Designing a nanobody against ribosomal protein bS16

The target is small ribosomal subunit protein bS16 from Stenotrophomonas maltophilia.

Target sequence: MVKIRLTRGGAKKRPFYHIIVTDVRSARDGRNIERVGFYNPVAQGGEKRIELDLARVDHWVKNGAQPTEKVRNLIKEATKSQAAAA

Starting nanobody, numbered sequentially rather than by an antibody scheme: QVQLVESGGALVQPGGSLRLSCAASGFDGDLYIHRWYRQAPGKEREWVAGIFESGYFISYEDSVEGRFTISRDDARNTVYLQMNSLKPEDTAVYYCAADAYLPYGGAYYYWGQGTQVTVSS

The two are predicted to dock like this:
């Protein structure tokens, strides 16, 4: 079973999350299949709050990967925030 | 070359329904995410809904969720926006957009010319 989930980076008081594709059969969690983006909940100034490779996300979901609820919300945020004003 | 053509915009009364269509042509097999945007006079263009090529991710702006439904017909390469329970504040030009993601990274963004929806007594 393949999931798309957050994994913590950064310091305890400065959370930063990688958005990763993992195989849950990997018991130790040390092996990510692919990193598809990041989420910085404390982003300030010109820092990006979220970046997702939406094409890779869609690829994995087509192949049975299941995003967690938090990741599904981040996908919505990324989809909404794509630059579009031409 | 990619082209997006919207259709289905019309004048309707409050509470009415419309279905917008976005016919797409010229895609080269890249992954595409389709979006609807709208722009009311004097306002900034706002995102309304999105659907991934796979169909697995569908999302809506909060003000339209429950009333609007985005869908796709892969055989016809067409994306739809079913709009129910229309309100005067839904009056806008509605634009179809698509993100094409390249194999080596990067993306191109395509826009249709828009279709007018007017909700008025």
């Amino acid at each position: 079973m393949v999931k798309i989930r957050l994994t913590r980076g950064g310091a305890k008081k400065r959370p930063f999350y990688h958005i990763i594709v993992t195989d849950v059969r990997s018991a130790r969690d040390g092996r990510n299949i692919e990193r598809v983006g990041f989420y910085n909940p404390v982003a300030q100034g010109g820092e990006k709050r979220i970046e997702l490779d939406l094409a890779r996300v869609d690829h994995w979901v087509k192949n049975g990967a299941q995003p967690t609820e938090k990741v599904r919300n981040l996908i919505k945020e990324a989809t909404k925030s794509q630059a579009a004003a031409a | 070359q990619v082209q997006l053509v919207e259709s289905g915009g019309a004048l309707v009364q409050p509470g009415g329904s419309l279905r917008l269509s976005c016919a797409a042509s010229g895609f080269d097999g890249d992954l595409y995410i389709h979006r609807w945007y709208r722009q009311a006079p004097g306002k900034e263009r706002e995102w309304v809904a999105g659907i991934f090529e796979s169909g697995y991710f569908i999302s809506y702006e909060d003000s339209v969720e429950g009333r609007f439904t985005i869908s796709r017909d892969d055989a016809r390469n067409t994306v739809y926006l079913q709009m129910n329970s229309l309100k005067p504040e839904d009056t806008a030009v509605y634009y179809c957009a698509a993100d094409a993601y390249l194999p080596y990274g990067g993306a191109y963004y395509y826009w249709g010319q828009g279709t007018q929806v007017t909700v008025s007594s």

Nothing here is measured; every structure and outcome is a computed prediction.

Problem 1. Rate the binder substitutions Tyr32 to Phe in CDR1 and Phe57 to Asp in CDR2, together, as positive, negative or null for affinity.

Solution. Negative, by prediction. The mutant drops a hydroxyl and trades a ring for a charge, but neither design docks reliably, so contacts cannot explain the result. The starting design remains the incumbent, the best so far, on which each mutant is built.

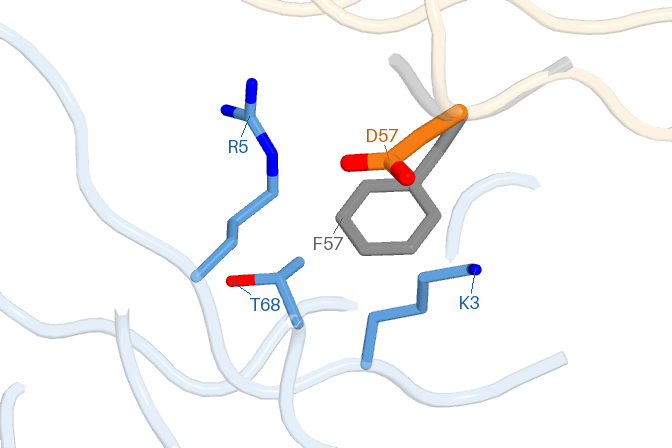
Phe57 to Asp near target Lys3, Arg5 and Thr68, with the old binder overlaid on the new pose, the old side chain gray, the new orange and target residues blue. Here and below, any dashes link polar atoms that lie close in one sampled model; the text counts only contacts that most of the models share.

Problem 2. Would Phe52 to Asn, Glu53 to His and Ser54 to Tyr leave the nanobody binding any differently from the incumbent?

Solution. Yes, more weakly, as modelled. Rewriting this stretch of CDR2 still gives no settled placement, and so no contacts to interpret.

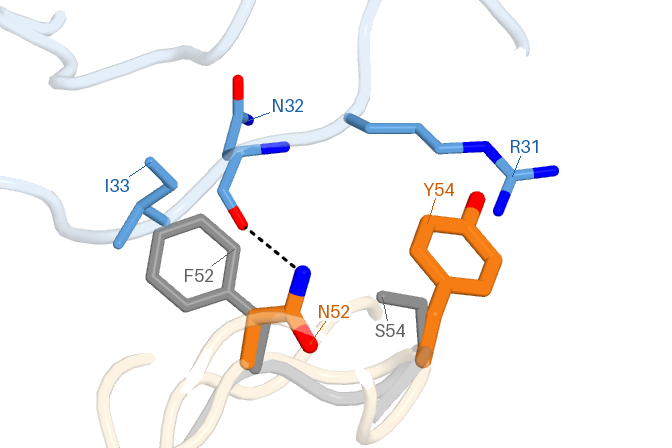
Phe52 to Asn and Ser54 to Tyr, overlaid near target Arg31, Asn32 and Ile33.

Problem 3. State whether combining Phe52 to Thr and Tyr56 to Trp in CDR2 with Asp99 to Leu in CDR3 is favourable or unfavourable for binding.

Solution. Unfavourable, in the prediction. Where the binder sits remains uncertain, leaving the cause unknown. The incumbent stays.

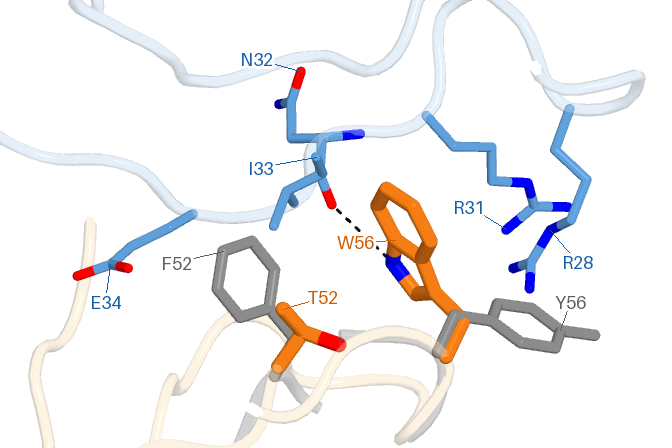
Tyr56 to Trp and Phe52 to Thr, overlaid near target Arg28, Arg31 and Ile33.

Problem 4. True or false: with Glu53 to Ser in CDR2 and Tyr101 to Thr in CDR3, the nanobody no longer binds as well as the incumbent.

Solution. False; it is predicted to bind slightly better, and both substitutions are kept. A definite pose emerges, with binder Ser53 hydrogen bonding to target Asp58 and Lys62 on a helix. The longer, negative glutamate may have been repelled by that aspartate. Binder Thr101 only grazes target Ala55, though losing the bulky tyrosine could also matter.

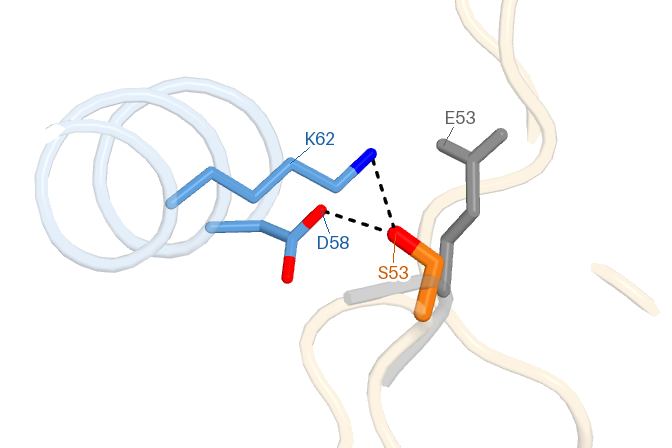
Glu53 to Ser beside target Asp58 and Lys62.

Problem 5. Does Tyr32 to Phe alone make this a better binder?

Solution. No, its computed binding is about the same, and the incumbent stays. Either ring rests against target Leu54 and Ala55, suggesting that the hydroxyl is dispensable. Binder Tyr56 gains contacts and binder Trp111 loses its contact with target Ala86, to no clear net benefit.

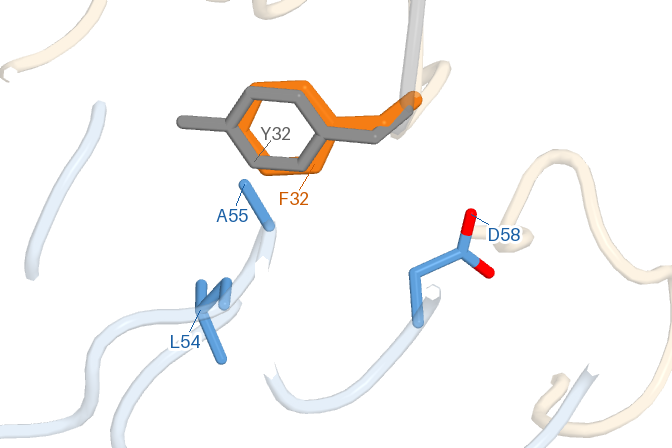
Tyr32 to Phe beside target Leu54, Ala55 and Asp58.

Problem 6. Would the nanobody bind better or worse after Tyr32 to Ala, Phe52 to Tyr and Phe57 to Tyr?

Solution. Far worse, the prediction says, with no dependable pose. In the incumbent, Phe52 lies against target Asp58, Ile75 and Thr79, and binder Phe57 against target Val61, Pro67, Arg72 and Ile75. Added hydroxyls may be hard to bury there, while alanine probably cannot cover target Leu54 and Ala55 as a ring does.

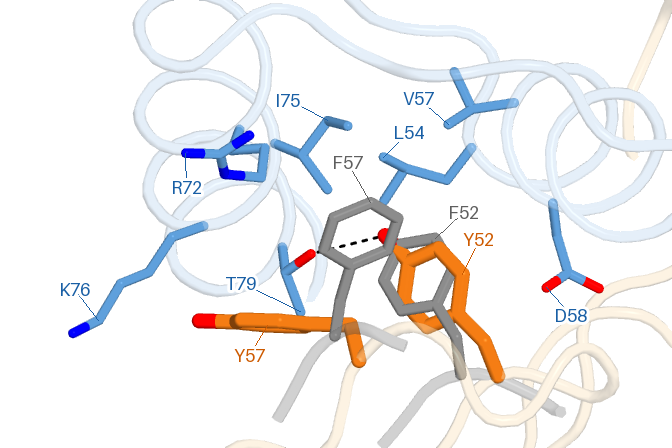
Phe52 to Tyr and Phe57 to Tyr near target Asp58, Arg72, Ile75 and Thr79.

Problem 7. Rate Tyr32 to Phe and His34 to Thr in CDR1, with Tyr109 to Arg in CDR3, as positive, negative or null for affinity.

Solution. Positive, as computed, and all three carry forward. Binder Tyr109 had no lasting contact, whereas Arg109, a long hydrogen bond donor, reaches the backbone of target Gln82 and touches Ala84. Binder Phe32 keeps target Leu54 and Ala55 and adds Asp58, while binder position 34 makes no consistent contact either way. Since Phe32 alone was neutral, the gain probably involves the other substitutions.

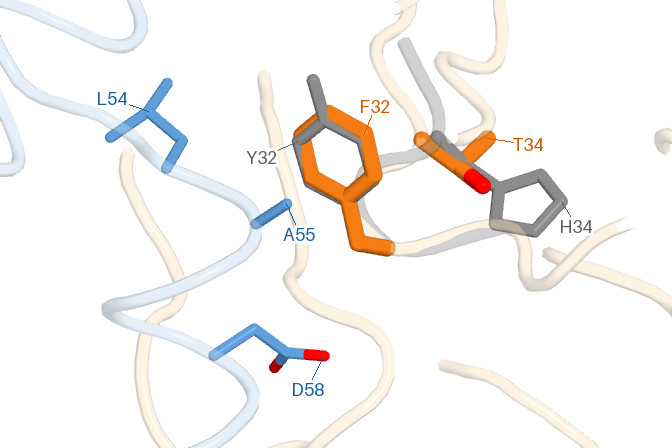
Tyr32 to Phe and His34 to Thr, with target Leu54, Ala55 and Asp58.

Problem 8. Would Phe32 to Met and Tyr108 to Val leave the nanobody binding any differently from the incumbent?

Solution. Yes, far more weakly, by prediction. Methionine retains target Ala55 but loses Leu54 and Asp58, and binder Ser53 loses its bond to target Lys62. A flexible chain seems a poor replacement for the flat ring. Binder position 108 holds no stable contact before or after, but valine might reshape CDR3.

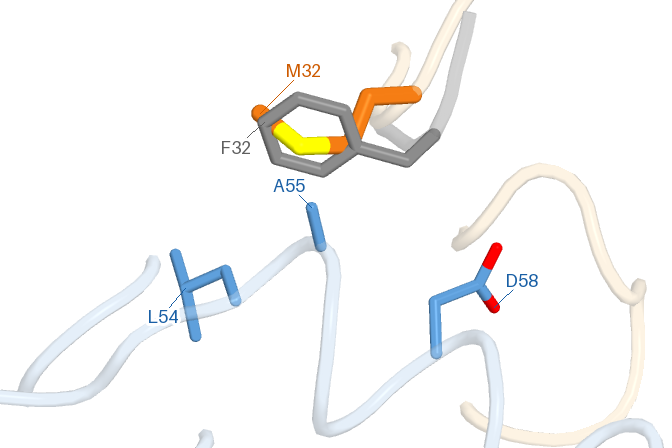
Phe32 to Met beside target Leu54, Ala55 and Asp58.

Problem 9. State whether Phe32 to Ile with Arg109 to Leu is favourable or unfavourable for binding.

Solution. Strongly unfavourable, as modelled, and the docking becomes uncertain. Leucine's side chain cannot replace arginine's hydrogen bond to target Gln82, and branched isoleucine may fit the helix surface less well than phenylalanine. Either could be responsible.

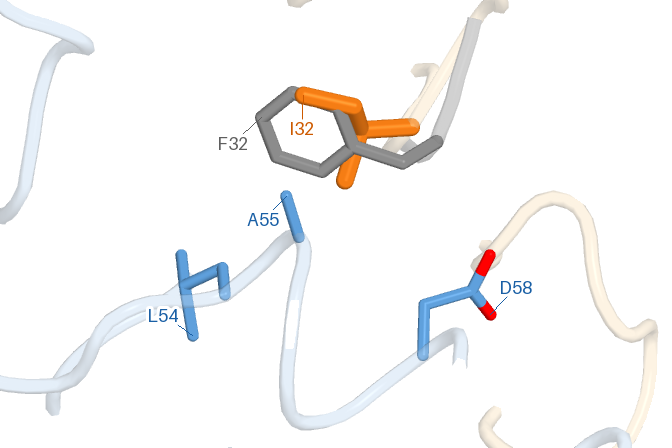
Phe32 to Ile near target Leu54, Ala55 and Asp58.

Problem 10. True or false: with Phe52 to Lys, Ser59 to Gln and Ala107 to Phe, the nanobody no longer binds as well as the incumbent.

Solution. True; it is expected to bind far less well and has no clear placement. Lysine brings a charge where binder Phe52 met hydrophobic target Leu54 and Ile75, a plausible cause. Binder Ser59 touched target Lys76 and binder Ala107 had no regular partner, but their replacements cannot be judged separately.

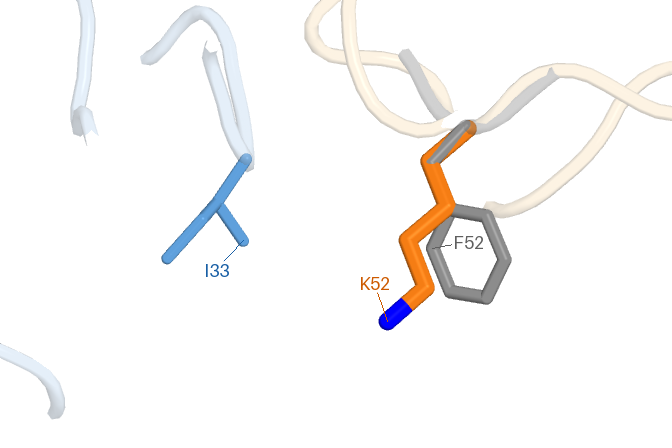
Phe52 to Lys, overlaid near target Ile33.

Problem 11. Do Phe32 to Leu, Phe52 to Asn and Ser53 to Lys make this a better binder?

Solution. No, a far worse one in the prediction, without a reliable pose. Both rings that met target Leu54 disappear, as does the serine hydroxyl bridging target Asp58 and Lys62. The new lysine might also repel that target lysine.

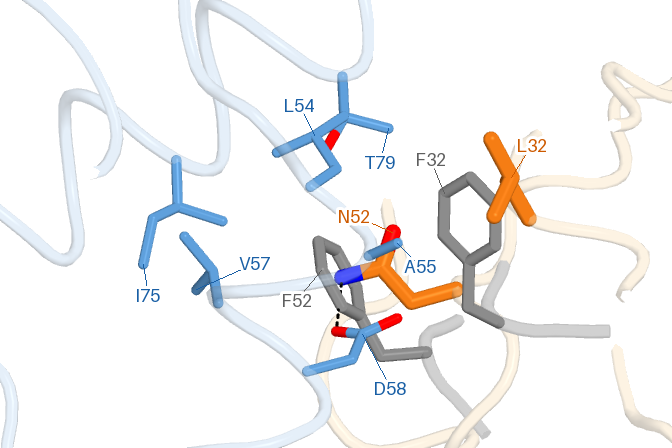
Phe52 to Asn and Phe32 to Leu near target Leu54, Ala55, Asp58 and Ile75.

Problem 12. Would the nanobody bind better or worse after Ser53 to Tyr and Phe57 to Tyr?

Solution. Far worse, as computed; it no longer settles on the target. Tyrosine keeps a hydroxyl at binder position 53, but probably holds it too far out for serine's bonds. The second tyrosine adds polarity near target Val61 and Pro67 and may share the blame.

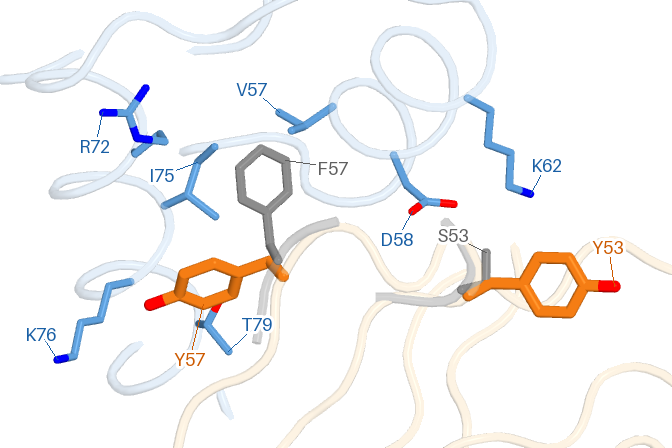
Phe57 to Tyr and Ser53 to Tyr near target Asp58, Lys62, Arg72 and Ile75.

Problem 13. Rate Ile58 to Pro in CDR2 with Ala107 to Tyr in CDR3 as positive, negative or null for affinity.

Solution. Slightly positive, by prediction, making this the incumbent. Binder Tyr107 reaches where alanine did not, hydrogen bonding to target Asp53 and lying against it and Ala55. Binder position 58 has no persistent contact before or after, yet binder Tyr60 and Glu65 now engage target Lys76, so proline may help by adjusting the backbone.

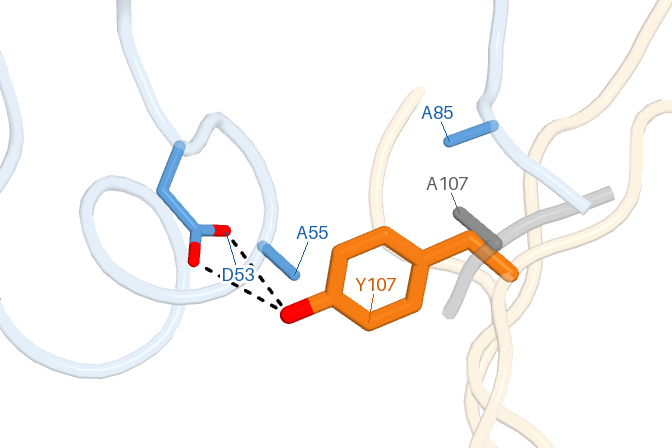
Ala107 to Tyr with target Asp53, Ala55 and Ala85.

Problem 14. Would Leu31 to Gly in CDR1 and Ser59 to Tyr in CDR2 leave the nanobody binding any differently from the incumbent?

Solution. Yes, more weakly, as modelled, and in a shifted pose. Binder Gly31 gains a backbone hydrogen bond to target Asp58, and binder position 59 moves from target Lys76 to Thr79 and Lys80. Binder Asp30 gains a salt bridge to target Lys62, but binder Phe32 leaves its whole patch. The new contacts apparently do not repay that loss.

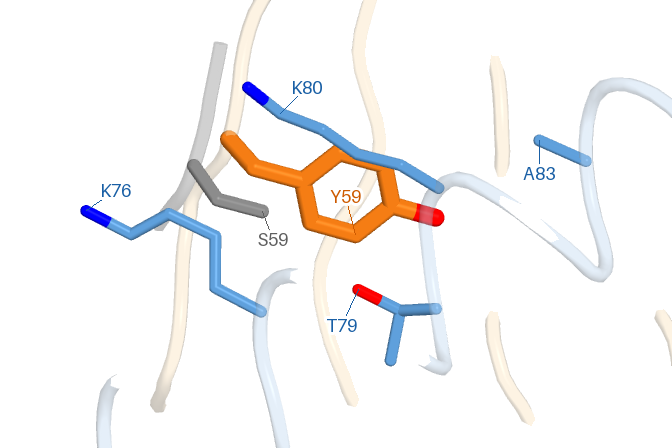
Ser59 to Tyr near target Lys76, Thr79 and Lys80.

Problem 15. State whether Ser53 to Gln with Ser59 to Arg is favourable or unfavourable for binding.

Solution. Very unfavourable, in the prediction, with no trustworthy pose. Glutamine can form hydrogen bonds but may be too long to fit beside target Asp58 and Lys62. Arginine brings a possibly repulsive positive charge near target Lys76.

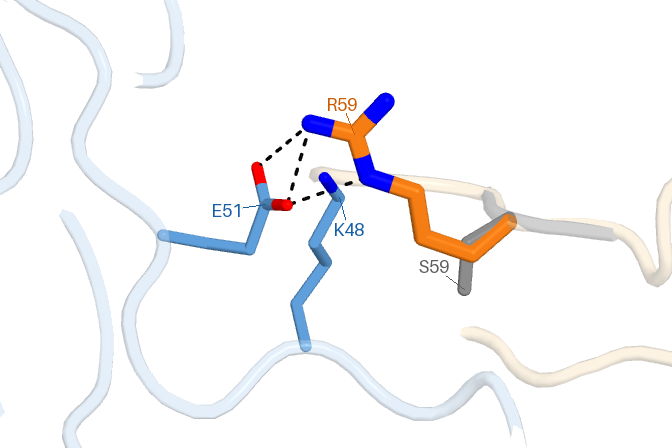
Ser59 to Arg, overlaid near target Lys48 and Glu51.

Problem 16. True or false: with Phe52 to His and Arg109 to Met, the nanobody no longer binds as well as the incumbent.

Solution. True; predicted binding is far weaker and the placement unresolved. Histidine is smaller and more polar than phenylalanine, probably a poor match for target Leu54, Val57 and Ile75. Methionine also forfeits the side-chain bond to the backbone of target Gln82.

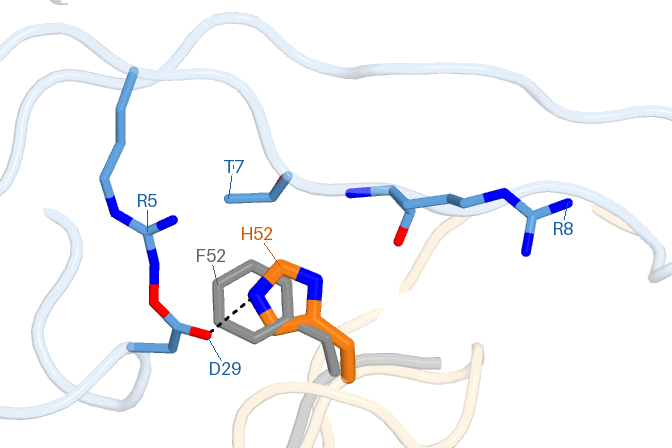
Phe52 to His, overlaid near target Arg5, Thr7, Arg8 and Asp29.

Problem 17. Does Phe57 to Asp alone make this a better binder?

Solution. Yes, it is predicted to, and it is kept. The ring lay against target Val61, Pro67 and Arg72; aspartate stays against Arg72 and forms a salt bridge with it. Binder Tyr56 picks up target Pro67 and Ile75, perhaps standing in for the lost ring. This substitution was also in the unsuccessful first mutant, suggesting that the charge pays only once the binder is positioned to use it.

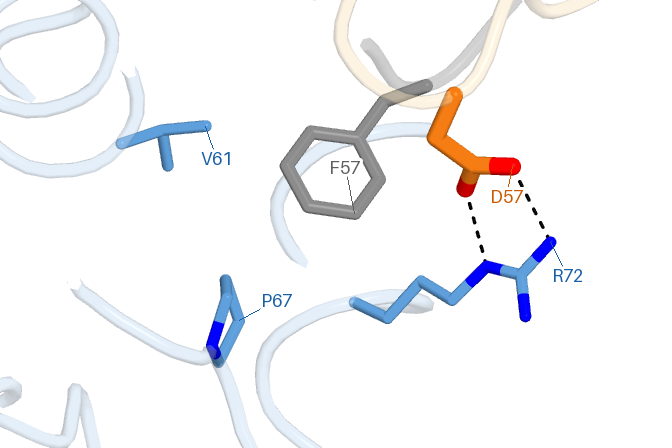
Phe57 to Asp beside target Val61, Pro67 and Arg72.

Problem 18. Would the nanobody bind better or worse after Arg35 to Tyr in CDR1?

Solution. Better, as computed, and the substitution is kept. Arginine's hydrogen bond to the backbone of target Thr79 gives way to tyrosine resting on target Ala83. Binder framework residues Tyr37 and Trp47 also gain contact with that alanine, although some packing against target Thr79 and Lys76 is lost. A ring plausibly suits alanine's methyl group better than a charged side chain does.

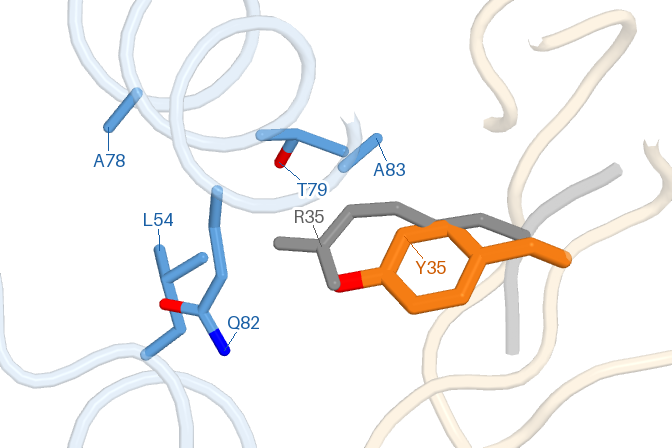
Arg35 to Tyr near target Thr79, Gln82 and Ala83.

This last mutant is the best design, predicted to bind far better than the start, with a confidently modelled interface. It carries Tyr32 to Phe, His34 to Thr, Arg35 to Tyr, Glu53 to Ser, Phe57 to Asp, Ile58 to Pro, Tyr101 to Thr, Ala107 to Tyr and Tyr109 to Arg.

Final sequence: QVQLVESGGALVQPGGSLRLSCAASGFDGDLFITYWYRQAPGKEREWVAGIFSSGYDPSYEDSVEGRFTISRDDARNTVYLQMNSLKPEDTAVYYCAADATLPYGGYYRYWGQGTQVTVSS

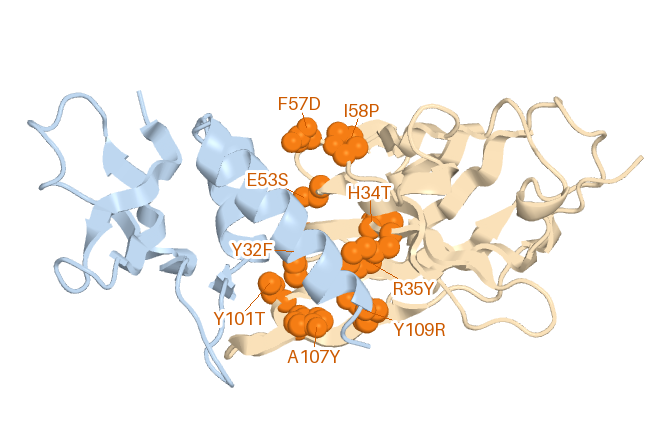
The final complex, with the target pale blue, the binder pale orange and side chains that differ from the start as orange spheres.

Against this target, the predictions favour aromatic rings at binder positions 32 and 52, covering target Leu54, Ala55, Asp58 and Ile75. Phe or Tyr serves at 32, while only Phe succeeds among the residues tried at 52. Beside them, they favour small polar binder Ser53 and Ser54, both bonding to target Asp58, and Ser53 also to target Lys62. Binder Tyr56 covers target Val61, Pro67 and Ile75, and acidic binder Asp57 ends up paired with target Arg72 and Lys76.

Near the target's C-terminus, they favour aromatic binder Tyr35, Tyr37 and Trp47 around target Ala83, and hydrogen bonds from binder Asp99 and Arg109 to target Gln82, where binder Tyr107 also comes to rest.

They disfavour aliphatic residues at binder position 32, more polar ones at 52, larger ones at 53 or 59, and Leu or Met at 109. These cautions come from mutants with several substitutions, so they are less certain than the isolated predicted gains from binder Asp57 and Tyr35.